# Designing a minibinder for an Mcm6 winged-helix domain

The target was the Mcm6 C-terminal winged-helix domain-containing protein from Strongyloidea.

Target sequence: MIDPSKLKITFEKYKRLADMLVLHMRSDEEGVDEEEYEGVRQDSLIDWYLEMIEGDLESEEDLNIQRTICQRVIRRLVTEDHVLIEMDSDEKNPLLCVHPNYVVTDQ

Starting minibinder: NSRERAKRRIKLLRRVLRVLGKMEKSGNFSEGRAELEELIDRVVASGDEEAKRRARKLMRILFPGYEEEIADYLRKLKQ

Backbone model:
């Protein structure tokens, strides 16, 4: 149902979205004892992102487009860039954590 | 129960990931070896096939090009 052309993003937008997700995940990790931290479920990460941009969404179609973009960015971070690491084999909603040596440059 | 088993698996895998990260960052495969070997032994002893498979994947992700150095660990994790 989503027009494929609406899913195109620039590398700059990809990088900004990726950094936003990773910084959130790092902050989430810092709020929990190292021994208790398990990671963030993919759906929870997506829901968090959508909540953060809620003020910019104008329709249900916008929501669905941004959800799909976020899913694709997450999959790329896992499969191509290895910035995010899957901790289990749940195909639909994997548990994710940030690569231990990945550094996010804060500007 | 199933939930408690999954929690133990994730906790064990997190420790594996942390040790692999330290070894990769340092570039010194020998420094973390004893700790890694103990964790691998714990994964094998658990009998948890998902834990074994995830541990093998973590090793490949963190050490892409160290096939010789990790080959024995990968074989052990297939038992």
């Amino acid at each position: 149902m989503i027009d494929p052309s609406k899913l195109k993003i620039t590398f700059e937008k990809y990088k900004r979205l990726a950094d936003m997700l990773v910084l959130h995940m790092r902050s989430d990790e810092e709020g929990v004892d190292e021994e208790e931290y398990e990671g963030v479920r993919q759906d929870s990460l997506i829901d968090w992102y959508l909540e953060m941009i809620e003020g910019d969404l104008e329709s249900e179609e916008d929501l669905n487009i941004q959800r799909t973009i976020c899913q694709r960015v997450i999959r790329r971070l896992v499969t191509e860039d290895h910035v995010l690491i899957e901790m289990d084999s749940d195909e639909k909603n994997p548990l994710l954590c940030v690569h231990p040596n990945y550094v996010v440059t804060d500007q | 129960n199933s939930r408690e088993r999954a929690k133990r698996r994730i906790k064990l895998l997190r420790r594996v990931l942390r040790v692999l990260g330290k070894m990769e960052k340092s570039g010194n495969f020998s420094e973390g070896r004893a700790e890694l070997e103990e964790l691998i032994d714990r994964v094998v002893a658990s009998g948890d096939e998902e834990a074994k498979r995830r541990a093998r994947k973590l090793m490949r992700i963190l050490f892409p090009g160290y096939e010789e150095e990790i080959a024995d660990y990968l074989r052990k994790l297939k038992q």

All structures and binding effects here are model predictions, and experiments might show otherwise.

## Trial 1: E to T at position 24

This substitution in the binder's first helix was flagged as a possible gain in predicted affinity. E24 had formed a hydrogen bond with the target's N101, and T24 kept it. A shorter, uncharged side chain may have made that bond at less cost beside an acidic target. T24 joined the working design.

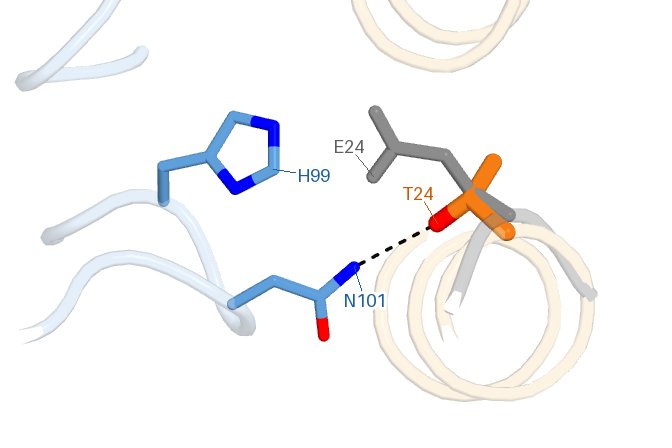
E to T at position 24 (old side chain gray, new one orange), with the target's H99 and N101 in blue. Dashes in these pictures mark polar contacts in a single prediction; a bond that most other predictions lack is treated as absent in the text.

## Trial 2: I to L at position 10

With leucine at this first-helix position, the predicted verdict was impaired binding. I10 had rested against the target's E38 and L95, whereas L10 kept L95 but traded E38 for M87. The binder's R54 also lost its hydrogen bond to the target's S89. The two isomers differ only in branching, suggesting that shape mattered here. I10 stayed.

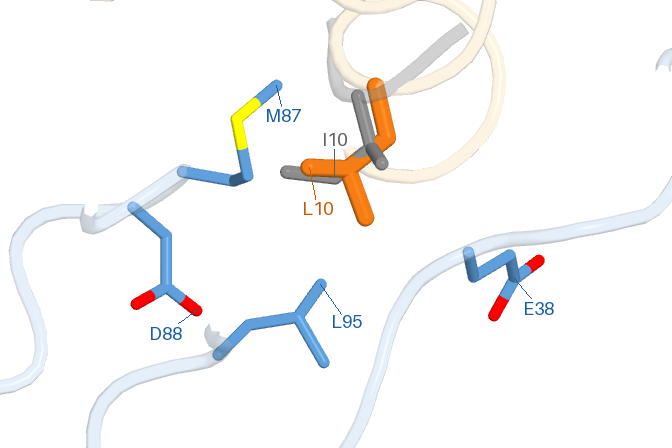
I to L at position 10, with the target's E38, M87, D88 and L95.

## Trial 3: I to T at position 10, K to M at 11, L to A at 13, R to Y at 18

Set against the working design, this variant was a far weaker binder in the model, and no reliable bound structure emerged. The substitutions, all in the first helix, replaced I10's contact with the target's E38 and L95, R18's salt bridges to E34 and E35, and the light touches of K11 on E35 and E36 and of L13 on M87. Shedding both hydrophobic bulk and positive charge was plausibly costly, but no single substitution could be blamed. None was kept.

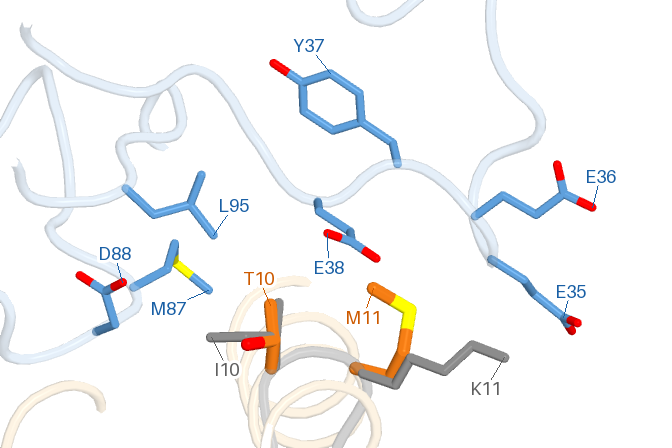
I to T at position 10 and K to M at 11, with target residues including E35, E36, E38 and L95.

## Trial 4: I to E at position 10

Predicted binding deteriorated sharply with glutamate, and the binder could not be placed with confidence. In isoleucine's place, a negative charge would have faced the target's acidic E38 and hydrophobic L95, probably a poor match for both. The substitution was dropped.

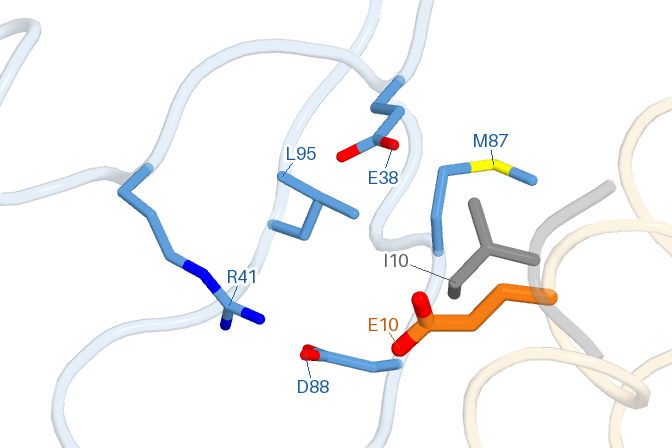
I to E at position 10, with the target's E38, R41, M87, D88 and L95.

## Trial 5: K to Y at position 7, L to M at 17, G to N at 21, E to S at 50

This variant's modelled engagement with the target faded badly, leaving no trustworthy complex to inspect. In the working design's first helix, K7 grazed the target's E38, L17 nestled against I85, M87 and P100, and the G21 backbone hydrogen-bonded to N101. On the third helix, E50 hydrogen-bonded to the target's S89. With all these disturbed at once, the cause remained open, and the set was discarded.

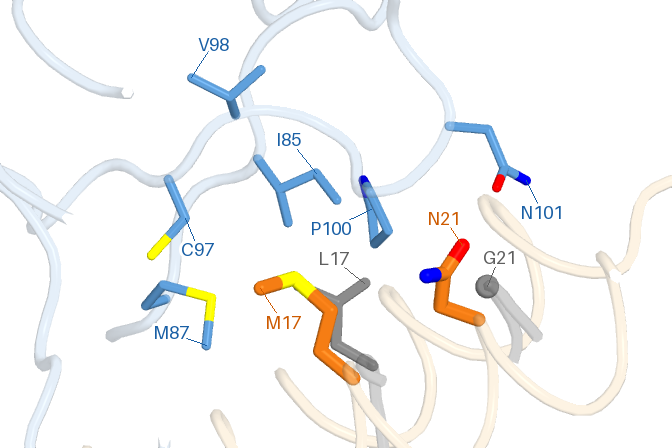
L to M at position 17 and G to N at 21, with target residues including I85, M87, P100 and N101.

## Trial 6: K to R at position 7, I to M at 10, L to I at 13, R to I at 18

This first-helix combination was flagged for a possible loss of predicted affinity. R7 gained a salt bridge to the target's E38, the binder's K11 gained bridges to E36 and E38, and M10 lay against M87, D88 and L95. However, I18 could only lean on the target's E34, where arginine had paired with E34 and E35. I13 had no steady contact, and the binder's L17 came away from I85, M87 and P100. The new salt bridges apparently did not cover those losses, so the working design stood.

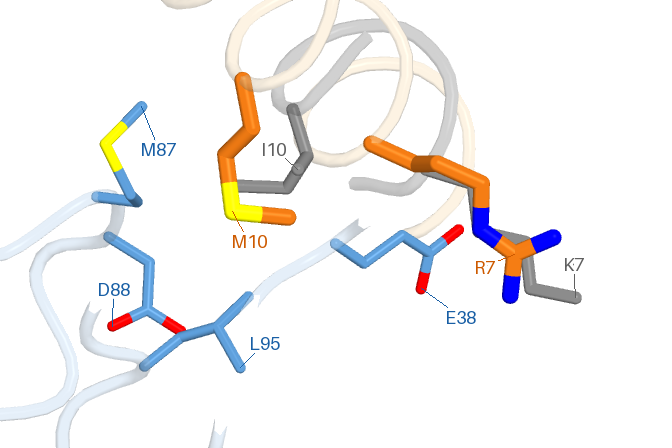
I to M at position 10 and K to R at 7, with the target's E38, M87, D88 and L95.

## Trial 7: K to Y at position 25

Introducing tyrosine here in the first helix was predicted to impair binding. K25 had only brushed the target's N101, while Y25 made fuller contact, so the contacts did not explain the decline. Losing a positive charge near an acidic target was one possible cause. K25 was retained.

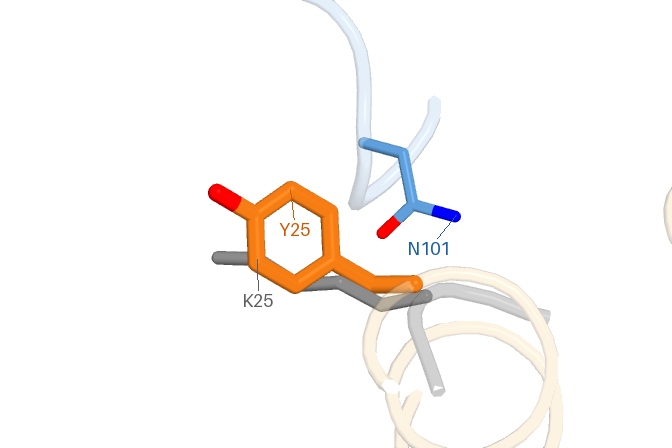
K to Y at position 25, with the target's N101.

## Trial 8: G to Y at position 21

The tyrosine variant was computed to bind much more weakly than the working design, with no dependable binding position. G21's backbone had come close enough to hydrogen-bond to the target's N101, and a large ring probably blocked that approach. Crowding would also fit the earlier variant containing N21. Glycine stayed.

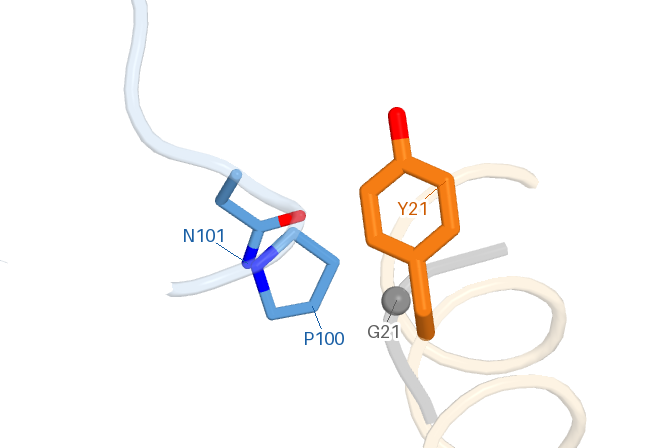
G to Y at position 21, with the target's P100 and N101.

## Trial 9: I to H at position 10

Modelled binding fell steeply with histidine. H10 still met the target's L95 but lost E38. Elsewhere, the binder's K11 and R18 gained salt bridges to E36 and E29 respectively, and its L58 reached M87. These gains did not rescue the variant, perhaps because a polar ring suited the surface around L95 poorly. It was set aside.

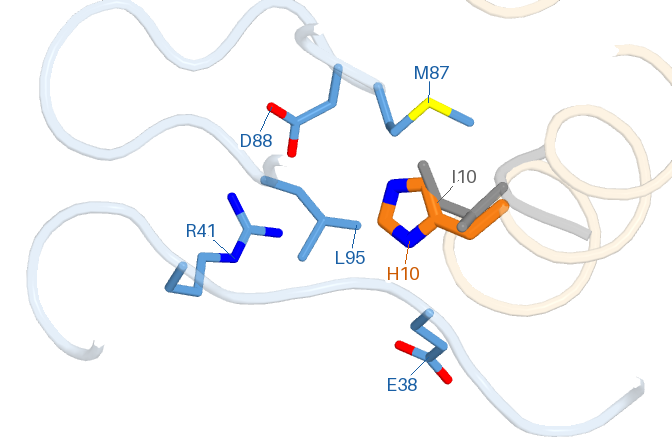
I to H at position 10, with the target's E38, R41, M87, D88 and L95.

## Trial 10: K to H at position 57

Predicted engagement remained about steady after this third-helix substitution. Neither K57 nor H57 held a lasting contact with the target, which likely explained the tolerance. The binder's R54 lost its hydrogen bond to the target's S89 with little apparent cost. The working design kept K57.

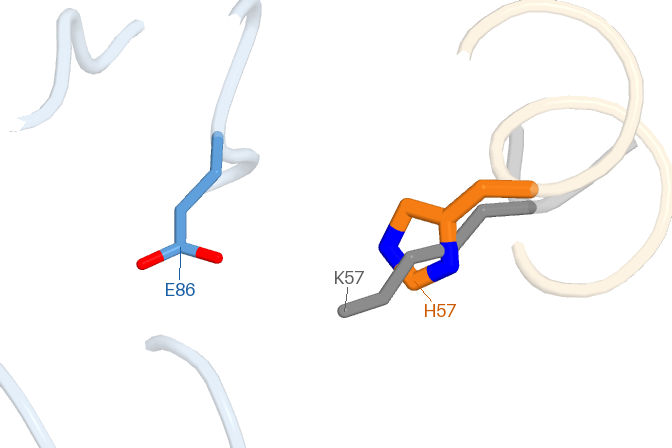
K to H at position 57, with the target's E86.

## Trial 11: L to V at position 13

Valine was flagged for a large loss of predicted affinity. V13 sat against the target's M87, which L13 had only skimmed, so the contacts offered no explanation. Valine is smaller and less favorable in helices, and may have undermined the first helix. L13 remained.

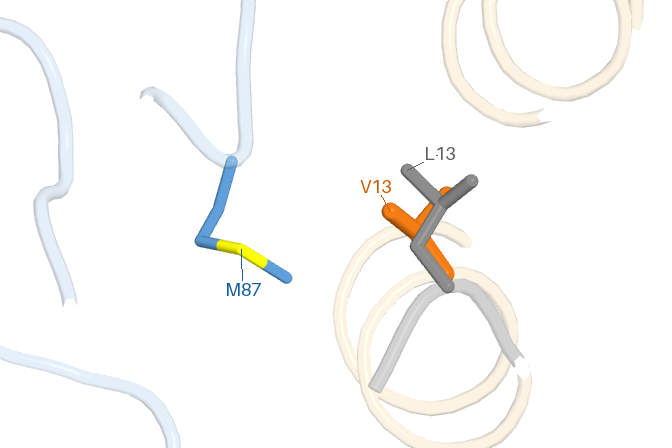
L to V at position 13, with the target's M87.

## Trial 12: L to A at position 58

With alanine at this third-helix site, the computed verdict was severe impairment. L58's slight contact with the target's I85 disappeared, and the binder's L17 lost contact with P100. Leucine's bulk may have supported neighboring interface residues, so it was kept.

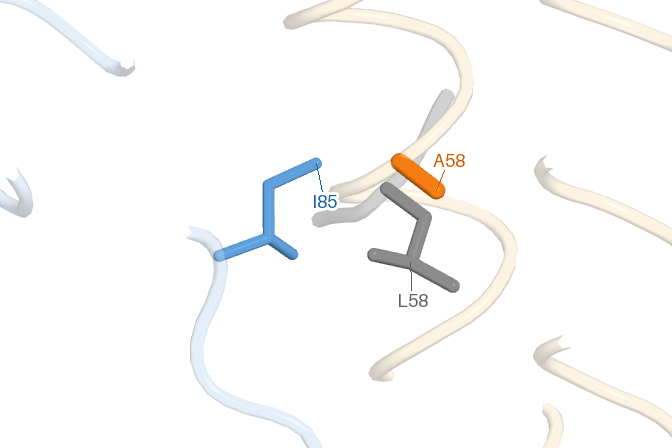
L to A at position 58, with the target's I85.

## Trial 13: R to V at position 54

This third-helix variant was a stronger predicted binder than the working design. R54 had made a salt bridge to the target's E86 and hydrogen bonds to S89 and the D88 backbone. V54 gave these up and settled against M87 and D88, while the binder's L17 lost contact with I85. Compact hydrophobic packing beside M87 may have been worth more than polar bonds from a flexible arginine, which must compete with water. V54 was carried forward.

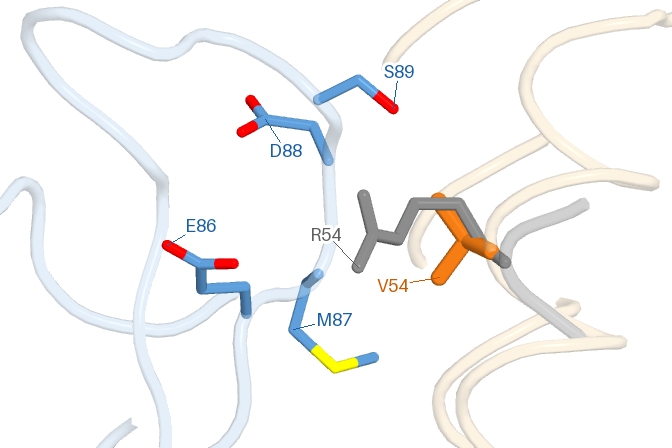
R to V at position 54, with the target's E86, M87, D88 and S89.

## Trial 14: L to I at position 58

Predicted binding held roughly level with isoleucine. I58 pressed against the target's I85 and M87, where L58 had lightly touched I85 and E86, and the binder's R15 gained a salt bridge to E35. Together with the alanine result, this suggested that hydrophobic bulk mattered more than branching here. The working design was unchanged.

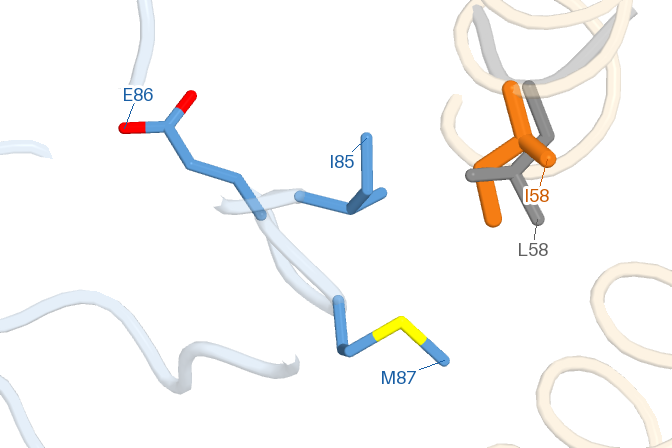
L to I at position 58, with the target's I85, E86 and M87.

## Trial 15: L to A at position 20, F to L at 29, R to I at 53, L to I at 58

Engagement with the target intensified in this variant's prediction. Positions 20 and 29, in the first and second helices, had no steady target contact before or after. I53, like R53, only grazed the target's S89, while I58 met M87. The binder's L62 gained contact with the target's P100, and R15 paired with E35. The binder's E50, meanwhile, lost a hydrogen bond to S89 and sat near the like-charged D88.

I58 alone had made little difference, so the gain probably involved the other substitutions, perhaps through repacking within the binder. All four entered the working design.

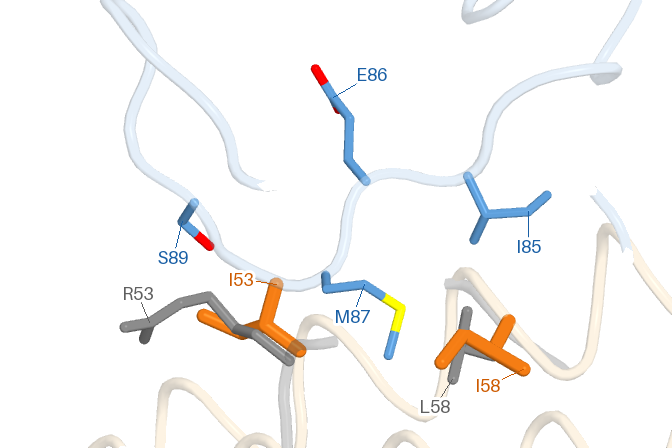
L to I at position 58 and R to I at 53, with the target's I85, E86, M87 and S89.

## Trial 16: I to Y at position 10

Tyrosine drew a flag for a possible drop in predicted affinity. Y10 kept isoleucine's contacts with the target's E38 and L95 and added G39 and M87. Yet the binder's R15 and R18 lost their salt bridges to E35, and I58 lost contact with M87. The larger ring may have nudged the binder out of position. I10 was retained.

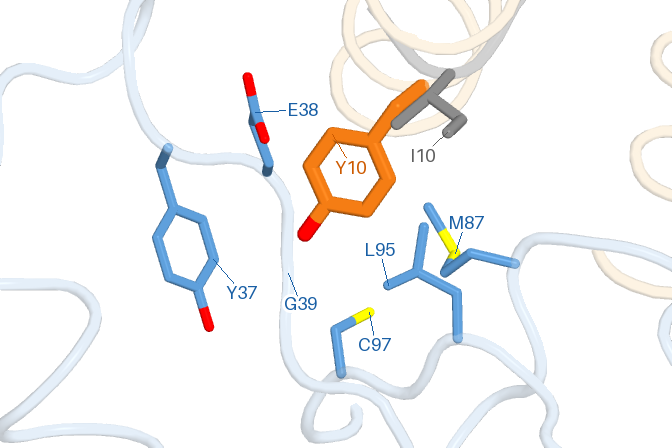
I to Y at position 10, with target residues including E38, G39, M87 and L95.

## Trial 17: E to L at position 50

Introducing leucine was predicted to impair binding heavily. Despite its like charge, E50 had lain against the target's D88 and S89 and hydrogen-bonded to the S89 backbone. L50 only brushed S89, and the binder's R15 and K25 lost their contacts with E35 and N101 respectively. Glutamate's hold on this loop apparently outweighed any repulsion, and E50 stayed.

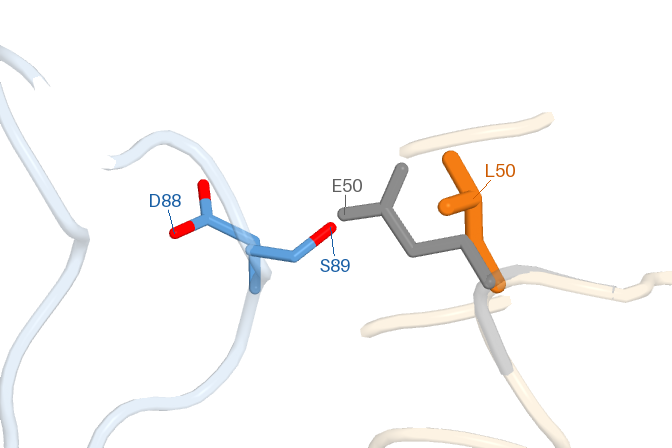
E to L at position 50, with the target's D88 and S89.

## The final design

The best design came from trial 15 and carried A20, T24, L29, I53, V54 and I58. It was predicted to bind far better than the starting design, with a confidently modelled interface.

Final sequence: NSRERAKRRIKLLRRVLRVAGKMTKSGNLSEGRAELEELIDRVVASGDEEAKIVARKIMRILFPGYEEEIADYLRKLKQ

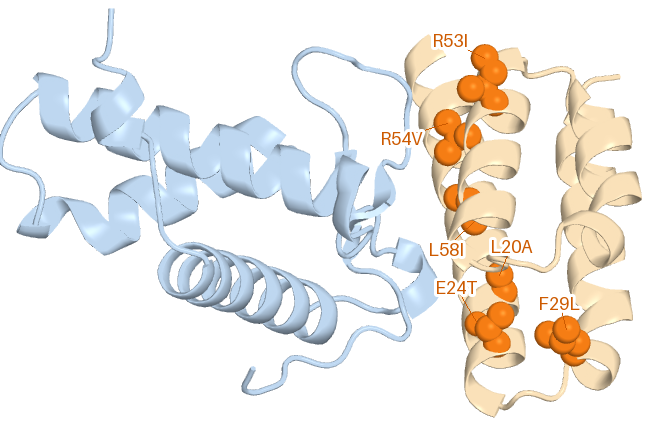
The final complex, with the target pale blue, the binder pale orange and side chains that differ from the start as orange spheres.

## What this target wants from a binder

The predictions favored a hydrophobic center supplied by the binder's first and third helices. I10 covered the target's E38 and L95, and outperformed every replacement tried. A compact valine at 54 and a bulky aliphatic residue at 58 lay by the target's M87. L17, I61 and L62 extended the contact across the target's H82, I85, H99 and P100, though they were never tested alone.

Around that center, the favored design paired R14, R15 and R18 with the target's acidic E29, E34 and E35. It met the target's N101 with glycine at 21, threonine at 24 and lysine at 25, and held the S89 backbone with E50.

The predictions disfavored polar or charged side chains at binder position 10, tyrosine at 10, 21 or 25, smaller residues at 13 or 58, and leucine at 50. They also gave no reason to pursue extra contacts for their own sake, since several variants gained contacts and still lost predicted affinity.